Designing a nanobody against an Actinomycetes metallopeptidase family protein

The target is a metallopeptidase family protein from Actinomycetes: MRPPLPPIDTRVERFDIAVGAAAEFLRSAWAELREVSFEIGIMPPAATDGIPRWTVLREEKRIILYRIPIERLGHPHHDDDLHRRMMIEGAVFRAAAEYLDRDPWDLGPERFRYF

The starting nanobody, numbered sequentially along its chain, is: EVQLVESGGGVVQPGGSLRLSCAASGFTLSDHNLYWYRQAAGIERELIAAITRSGSTYYVDSVKGRFTISRDNSENTMYLQMNSLRAEDTGLYYCARGRLKPRPGSLTLKIEFSWGQGTLVTVSS

This is the structural model for those sequences.
């Protein structure tokens, strides 16, 4: 049998840390993001074209990251915490790039992602 | 009112050690994820270490093995022990609290950070 997964609180805490850290970097680096509320949801509302990993609500100045889709649909190596963290951080950068109407690599992910 | 007050910064030579403190008031430290950030001149604040509510710790690669984050719940204080300091560790060090605040009318949690004022660490010959 495989060893059990880490306790749910630990995985949720790791997700929250990764989203928070990426969001604060982006808010400090991009003036247009300083007023943006970065939020965590569990699952998106039902959608007709798949399960989104994030939602950008530009007029509300909100970016919502969805925990379940990001962790399940990102295809992580199950015993590679670095890869999982990079997937979570990548989702935050892509959501911010959508908010800014820019390419994600223009947001400077190389200065952030090595922790 | 929520406050975070850093102390323990100073001037130290390469290879030296410092211990930073972050005294919290207006909330209980162990109820939150806690962070140390640093900011070098002309650069964005960068995360260097975190400790979760459950006590799990995280470090960026450049400080792993040299820095240790910890907390003392009885004194409501978080610490950063910094050993084997290098010139590139120079900067303002901030502590922060991350809070997940429910958003009315939504099934989402807003991420809110509260920041200290920073304490300066200078590593020079």
């Amino acid at each position: 049998m495989r060893p059990p997964l880490p306790p749910i609180d630990t995985r949720v805490e790791r997700f929250d840390i990764a989203v928070g850290a990426a969001a604060e970097f982006l808010r400090s680096a991009w003036a247009e993001l300083r007023e943006v509320s970065f939020e965590i949801g569990i699952m998106p509302p039902a959608a007709t074209d798949g399960i989104p990993r994030w939602t950008v609500l530009r007029e509300e100045k909100r970016i919502i990251l969805y925990r379940i889709p990001i962790e399940r649909l990102g295809h992580p190596h199950h015993d590679d915490d670095l890869h999982r963290r990079m997937m979570i951080e990548g989702a935050v950068f892509r959501a911010a790039a959508e908010y800014l109407d820019r390419d994600p690599w223009d947001l400077g992910p190389e200065r952030f992602r090595y922790f | 009112e929520v406050q975070l007050v850093e102390s323990g910064g100073g001037v130290v030579q390469p290879g030296g050690s410092l211990r930073l403190s972050c005294a919290a008031s207006g909330f209980t430290l162990s109820d939150h994820n806690l962070y140390w950030y640093r900011q070098a001149a002309g650069i964005e604040r960068e995360l260097i270490a975190a400790i979760t509510r459950s006590g799990s710790t995280y470090y960026v690669d450049s400080v792993k093995g040299r820095f240790t984050i910890s907390r003392d719940n009885s004194e409501n204080t978080m610490y950063l022990q910094m050993n084997s300091l290098r010139a590139e560790d120079t900067g303002l060090y901030y502590c922060a609290r991350g809070r997940l605040k429910p958003r009315p009318g939504s099934l989402t949690l807003k991420i809110e950070f509260s920041w200290g004022q920073g304490t300066l660490v200078t590593v020079s010959s």

All structures and binding changes described here are a model's predictions rather than laboratory observations.

What does Y58I/S106W, in the binder's CDR2 and CDR3 loops, do? The variant is predicted to bind worse, so the starting design remains the incumbent. Isoleucine at 58 lies against target R14 and I17, whereas tyrosine met target F115. Binder S106 had a hydrogen bond to target R62, and the much larger tryptophan finds no lasting partner. Either change could account for the loss.

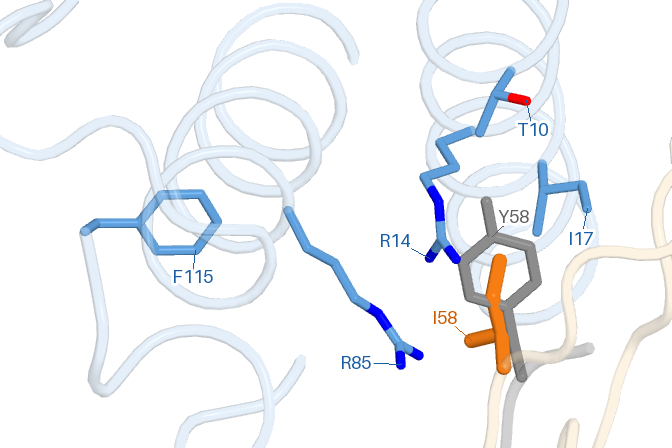
Y58I near target T10, R14, I17, R85 and F115, with the old side chain gray, the new one orange and target residues blue. Dashes in these pictures mark polar contacts in a single prediction; the text counts only contacts that most of the models share.

How does T52V/R103K, again in CDR2 and CDR3, fare? It brings a large predicted loss. In the incumbent, binder T52 hydrogen-bonds to target E13, and binder R103 forms a salt bridge with target E39. Valine lacks threonine's hydroxyl, and lysine keeps arginine's charge with a shorter reach. Both differences could matter, but the variant cannot be placed reliably on the target, so its contacts are unknown.

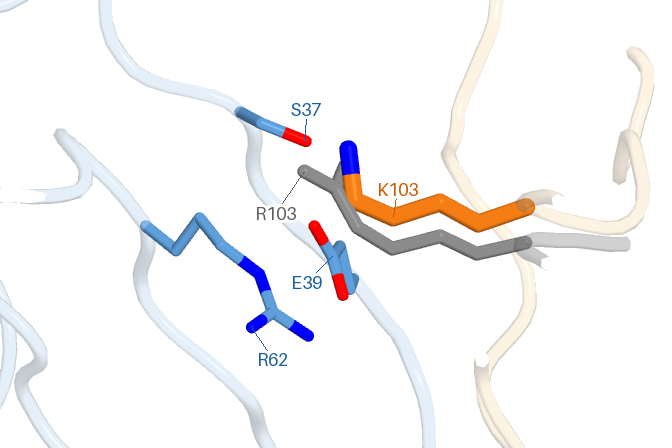
R103K beside target S37, E39 and R62.

What about N33S/T108Y, in CDR1 and CDR3? This pair is predicted to be deleterious. Binder N33 only grazed target D16 and I17, and serine makes no steady contact. Tyrosine at 108 lies against target G41, I64 and Y66 but gives up threonine's hydrogen bond to target E39. The extra ring surface may be a poor trade for that bond, even with a new salt bridge between binder R53 and target E13.

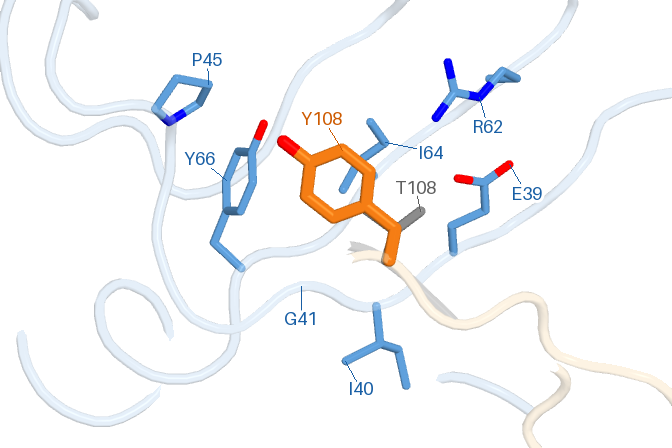
T108Y among target E39, I40, G41, I64 and Y66.

What happens with L107Y/I111H, both in CDR3? The variant is predicted to bind much worse. Tyrosine at 107 engages more than leucine did, touching target P45 and hydrogen-bonding to target Y66. Binder I111, however, sat between a target helix (V19, G20) and strand (F38, I40). Histidine keeps only the G20 contact and the backbone hydrogen bond to F38, which suggests that a polar ring suits this hydrophobic patch poorly.

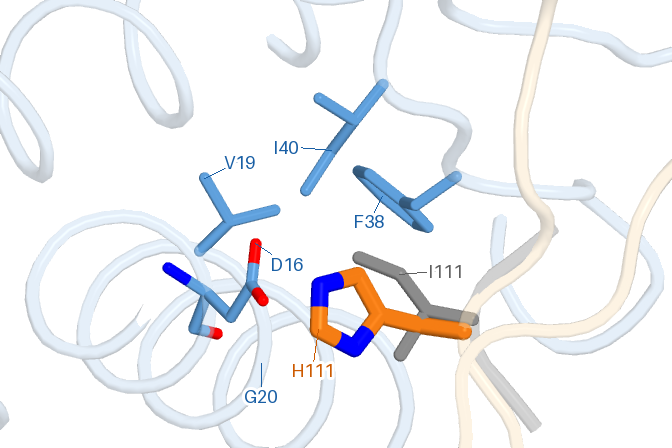
I111H with target D16, V19, G20, F38 and I40.

Does N33I/R103D help or hurt? The result is a large predicted loss. Isoleucine at 33 gains contact with target E13 and I17, but aspartate at 103 puts a negative charge beside target E39, probably turning a salt bridge into repulsion. In CDR2, the side chains of binder T52 and S54 also lose their hydrogen bonds to target E13.

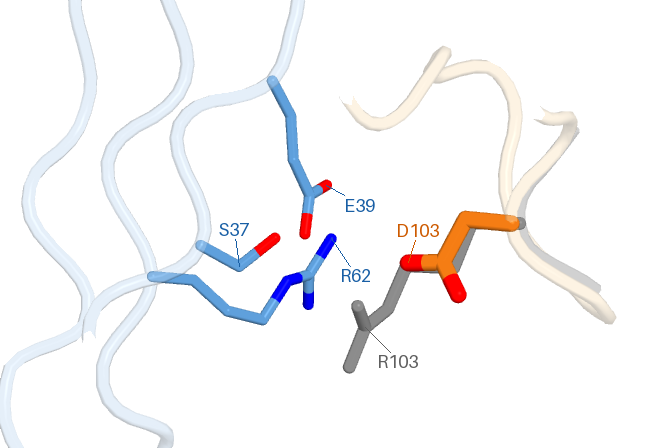
R103D next to target S37, E39 and R62.

What comes of T52S/S56V, both in CDR2? It is predicted to bind better and becomes the incumbent. Serine at 52 retains a hydroxyl and the hydrogen bond to target E13. Binder S56 only brushed target T10, while valine rests against both T10 and R14 on the target helix. That added packing is the likelier source of the gain, though neither substitution is tested alone.

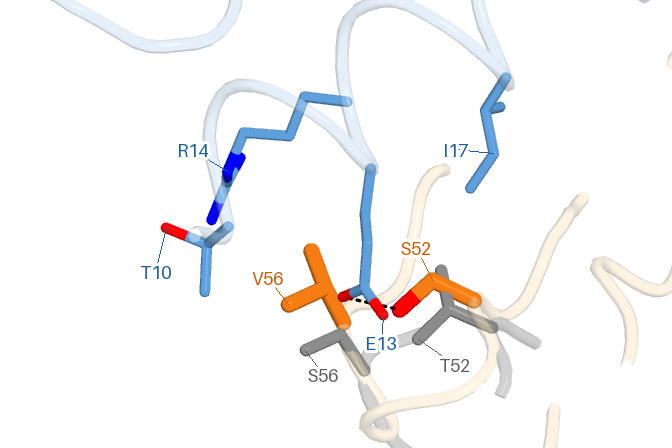
T52S/S56V alongside target T10, E13, R14 and I17.

How does the new incumbent respond to H32Y/L109P, in CDR1 and CDR3? The pair is predicted to be strongly deleterious. Neither residue at 32 holds a target contact, and proline at 109 keeps leucine's backbone hydrogen bond to target I40. Nearby, though, binder L100, R103 and T108 lose their packing against target D16, R62 and E39, respectively. Proline's restricted backbone may be reshaping the loop.

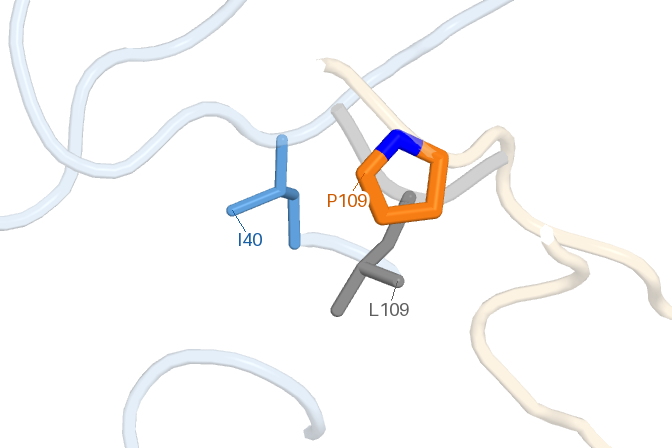
L109P opposite target I40.

What is the effect of N33I/Y58E? It gives a predicted gain, and both substitutions are carried forward. Binder Y58, which lay against target R85 in the incumbent, becomes a glutamate that touches target I17 and forms a salt bridge with target R14. Isoleucine at 33 covers target D16 as well as I17. Elsewhere, binder Y35 gains a hydrogen bond to the backbone of target I17, and binder E44 pairs with target R111. N33I also appeared in a variant with a large predicted loss, a reminder that a pair's outcome cannot be assigned to each member.

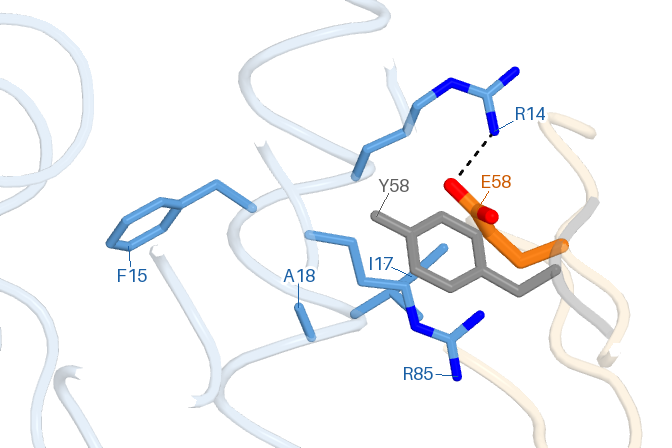
Y58E near target R14, F15, I17, A18 and R85.

What do the larger side chains of Y35W/T108M do? They are predicted to make binding worse. In CDR1, tryptophan at 35 touches target I17 and G20 but loses tyrosine's hydrogen bond to the I17 backbone. Methionine at 108 reaches target I64 and Y66 without the hydrogen bond to target E39. As with T108Y, bulk seems not to replace a well-placed hydroxyl.

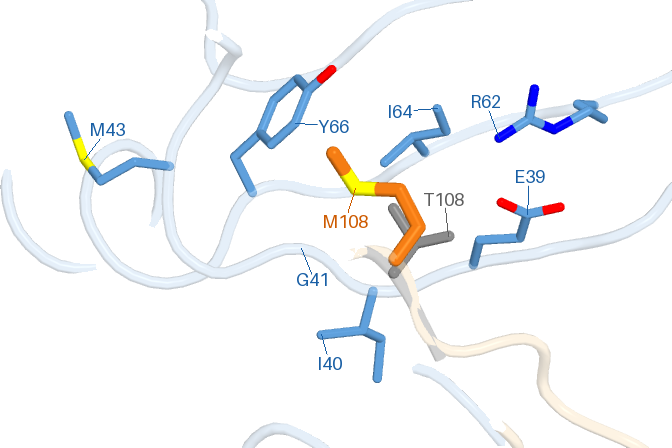
T108M among target E39, I40, R62, I64 and Y66.

And R103W/K110Y, which trades basic CDR3 residues for aromatics? The predicted loss is large. Tryptophan at 103 still lies against target R62 but cannot form the salt bridge to target E39. Position 110 only skims the target strand around S37 and F38, before and after. Binder I111 also loses its packing against target F38, so the damage may extend beyond the missing charge pair.

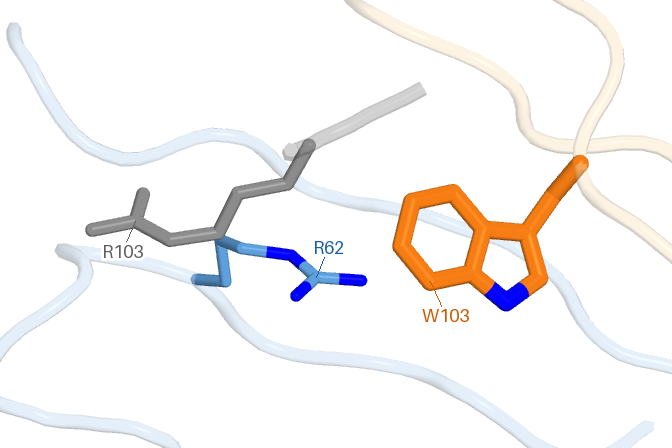
R103W by target R62, with the old binder laid onto the new pose.

Where does R103F/I111G lead? This variant is predicted to bind much worse. Phenylalanine at 103 loses the salt bridge to target E39 and hardly reaches target R62. Glycine at 111 has no side chain to fill the space among target V19, G20, F38 and I40. Removing a charge pair and a hydrophobic anchor together plausibly explains the size of the loss.

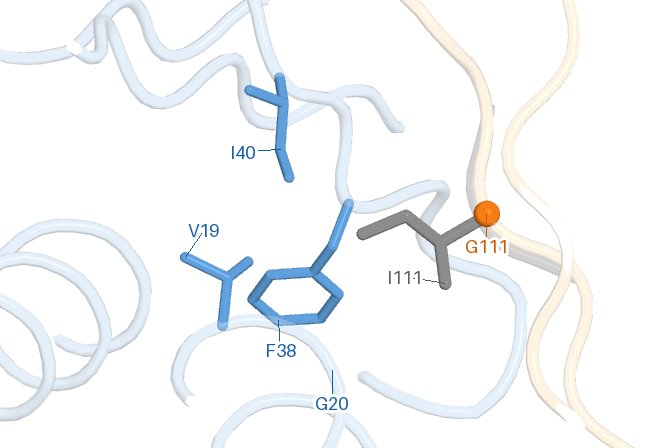
I111G with target V19, G20, F38 and I40.

How does I33L/R103P compare with the incumbent? It is predicted to be deleterious. Leucine at 33 meets target D16 and I17 just as isoleucine does, so suspicion falls on proline at 103, which keeps only a glancing contact with target E39 in place of the salt bridge. The side chain of binder I111 again slips off target F38.

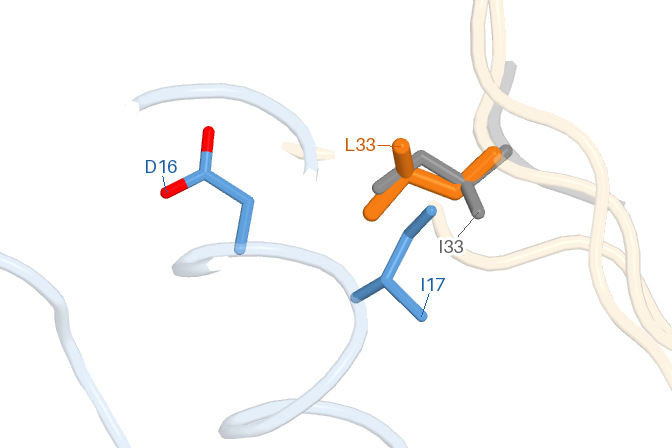
I33L beside target D16 and I17.

What does A50G/E58F do in CDR2? It produces a large predicted loss. The methyl group of binder A50 touched target I17, and glycine leaves that contact empty. Phenylalanine at 58 lies against target I17 and R85 but forfeits the salt bridge to target R14, which also loses its hydrogen bond with the backbone of binder T57. Both substitutions probably loosen the loop's hold on the helix.

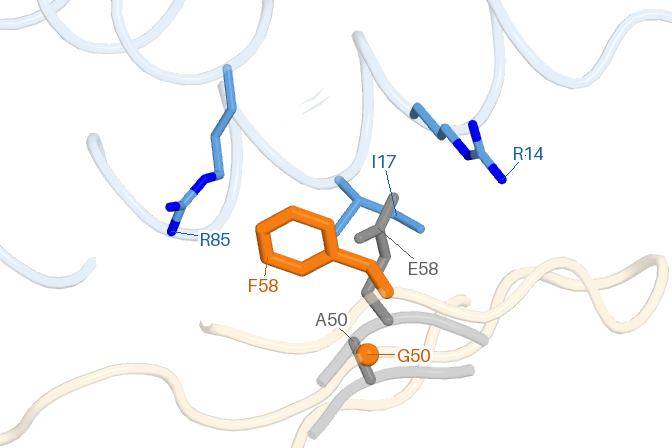
A50G/E58F near target R14, I17 and R85.

What follows from G98M/S106E, both in CDR3? The pair is predicted to be beneficial and becomes the incumbent. Glycine at 98 had no lasting contact, whereas methionine reaches D16 and G20 on the target helix. Serine at 106 was only just touching target R62, and glutamate forms a salt bridge with it. Together these additions appear to outweigh the glutamate's closeness to negatively charged target E39 and some lost packing at binder T108 and I111.

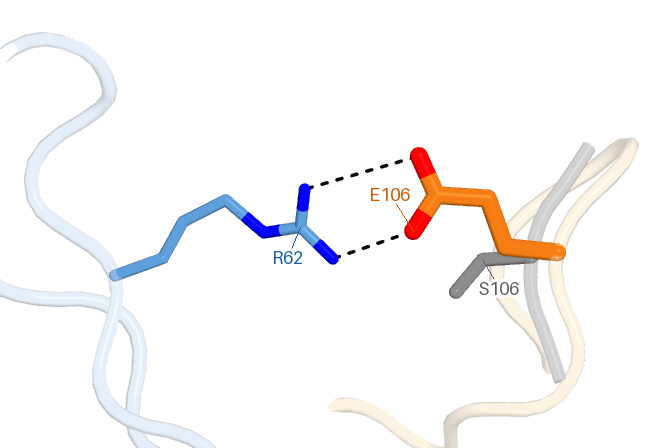
S106E beside target R62.

How does I51A/L109F, in CDR2 and CDR3, turn out? It is predicted to be neutral, and the incumbent stays. Position 51 goes from no steady contact to a faint one with target I17. Phenylalanine at 109 makes the same backbone hydrogen bond to target I40 as leucine. A contact made through the backbone may leave the side chain some freedom, though the earlier proline variant suggests limits.

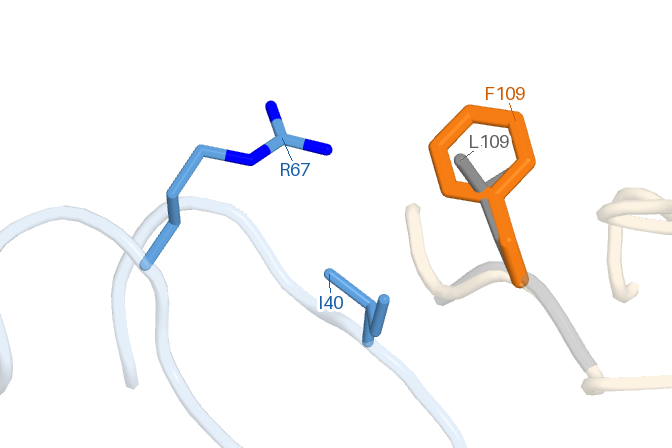
L109F near target I40 and R67.

What about L29V/R53K, in CDR1 and CDR2? Predicted binding is about the same, and neither substitution is kept. Position 29 has no steady target contact either way, and lysine at 53 grazes target E13 as arginine did. Some packing shifts elsewhere, but these conservative changes at the margins apparently matter little.

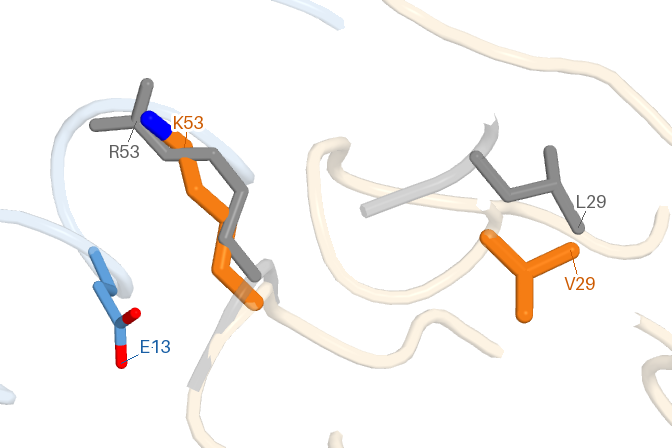
L29V/R53K shown with target E13.

What happens when I33N/E58Y restores the starting residues at those positions? The variant is predicted to bind worse. Asparagine at 33 keeps target I17 but loses D16. Tyrosine at 58 touches target I17 and R85 and hydrogen-bonds to target E89, yet gives up the salt bridges that glutamate now makes with target R14 and R85. Binder E44 also parts from target R111. This agrees with the pair's earlier predicted gain, still without separating its members.

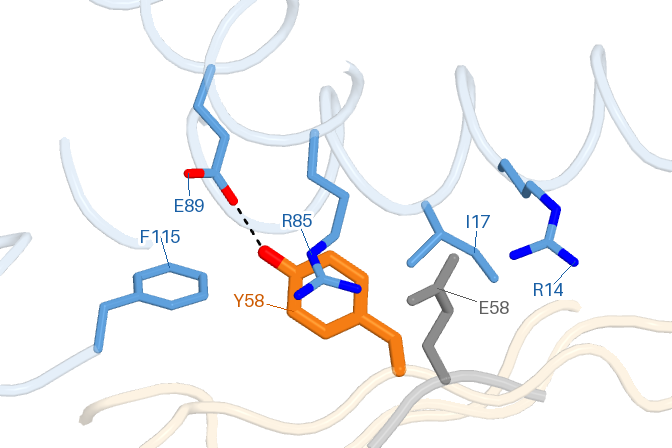
E58Y among target R14, I17, R85, E89 and F115.

The best design overall carries N33I/T52S/S56V/Y58E/G98M/S106E and is predicted to bind much better than the starting nanobody, with a confidently modelled interface. Its sequence is: EVQLVESGGGVVQPGGSLRLSCAASGFTLSDHILYWYRQAAGIERELIAAISRSGVTEYVDSVKGRFTISRDNSENTMYLQMNSLRAEDTGLYYCARMRLKPRPGELTLKIEFSWGQGTLVTVSS

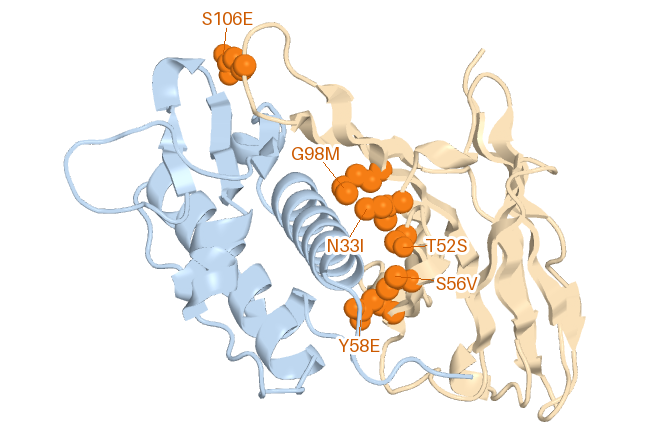
The final complex, with the target pale blue, the binder pale orange and side chains that differ from the start as orange spheres.

What, then, does this target want from a binder? Because the substitutions come in pairs, preferences at single positions are inferences. Along the target helix from T10 to E24, the predictions favor nonpolar contact from binder I33, A50, V56 and M98, with F113 and W115 resting against target E24. They also favor hydroxyls at binder 52 and 54 for target E13, tyrosine at binder 35 for the backbone of target I17, and glutamate at binder 58 for target R14 and R85.

Along the target strands, the predictions favor a CDR3 whose backbone at 109 and 111 pairs with target I40 and F38, with a hydrophobic isoleucine at 111. Binder R103 and T108 supply the charge and hydroxyl that suit target E39, and binder E106 complements target R62. Every variant that replaces R103, even with lysine, is predicted to bind worse. The predictions also argue against histidine or glycine at binder 111, proline at 109, bulky residues in place of the hydrogen-bonding Y35 and T108, and giving up the negative charge at 58.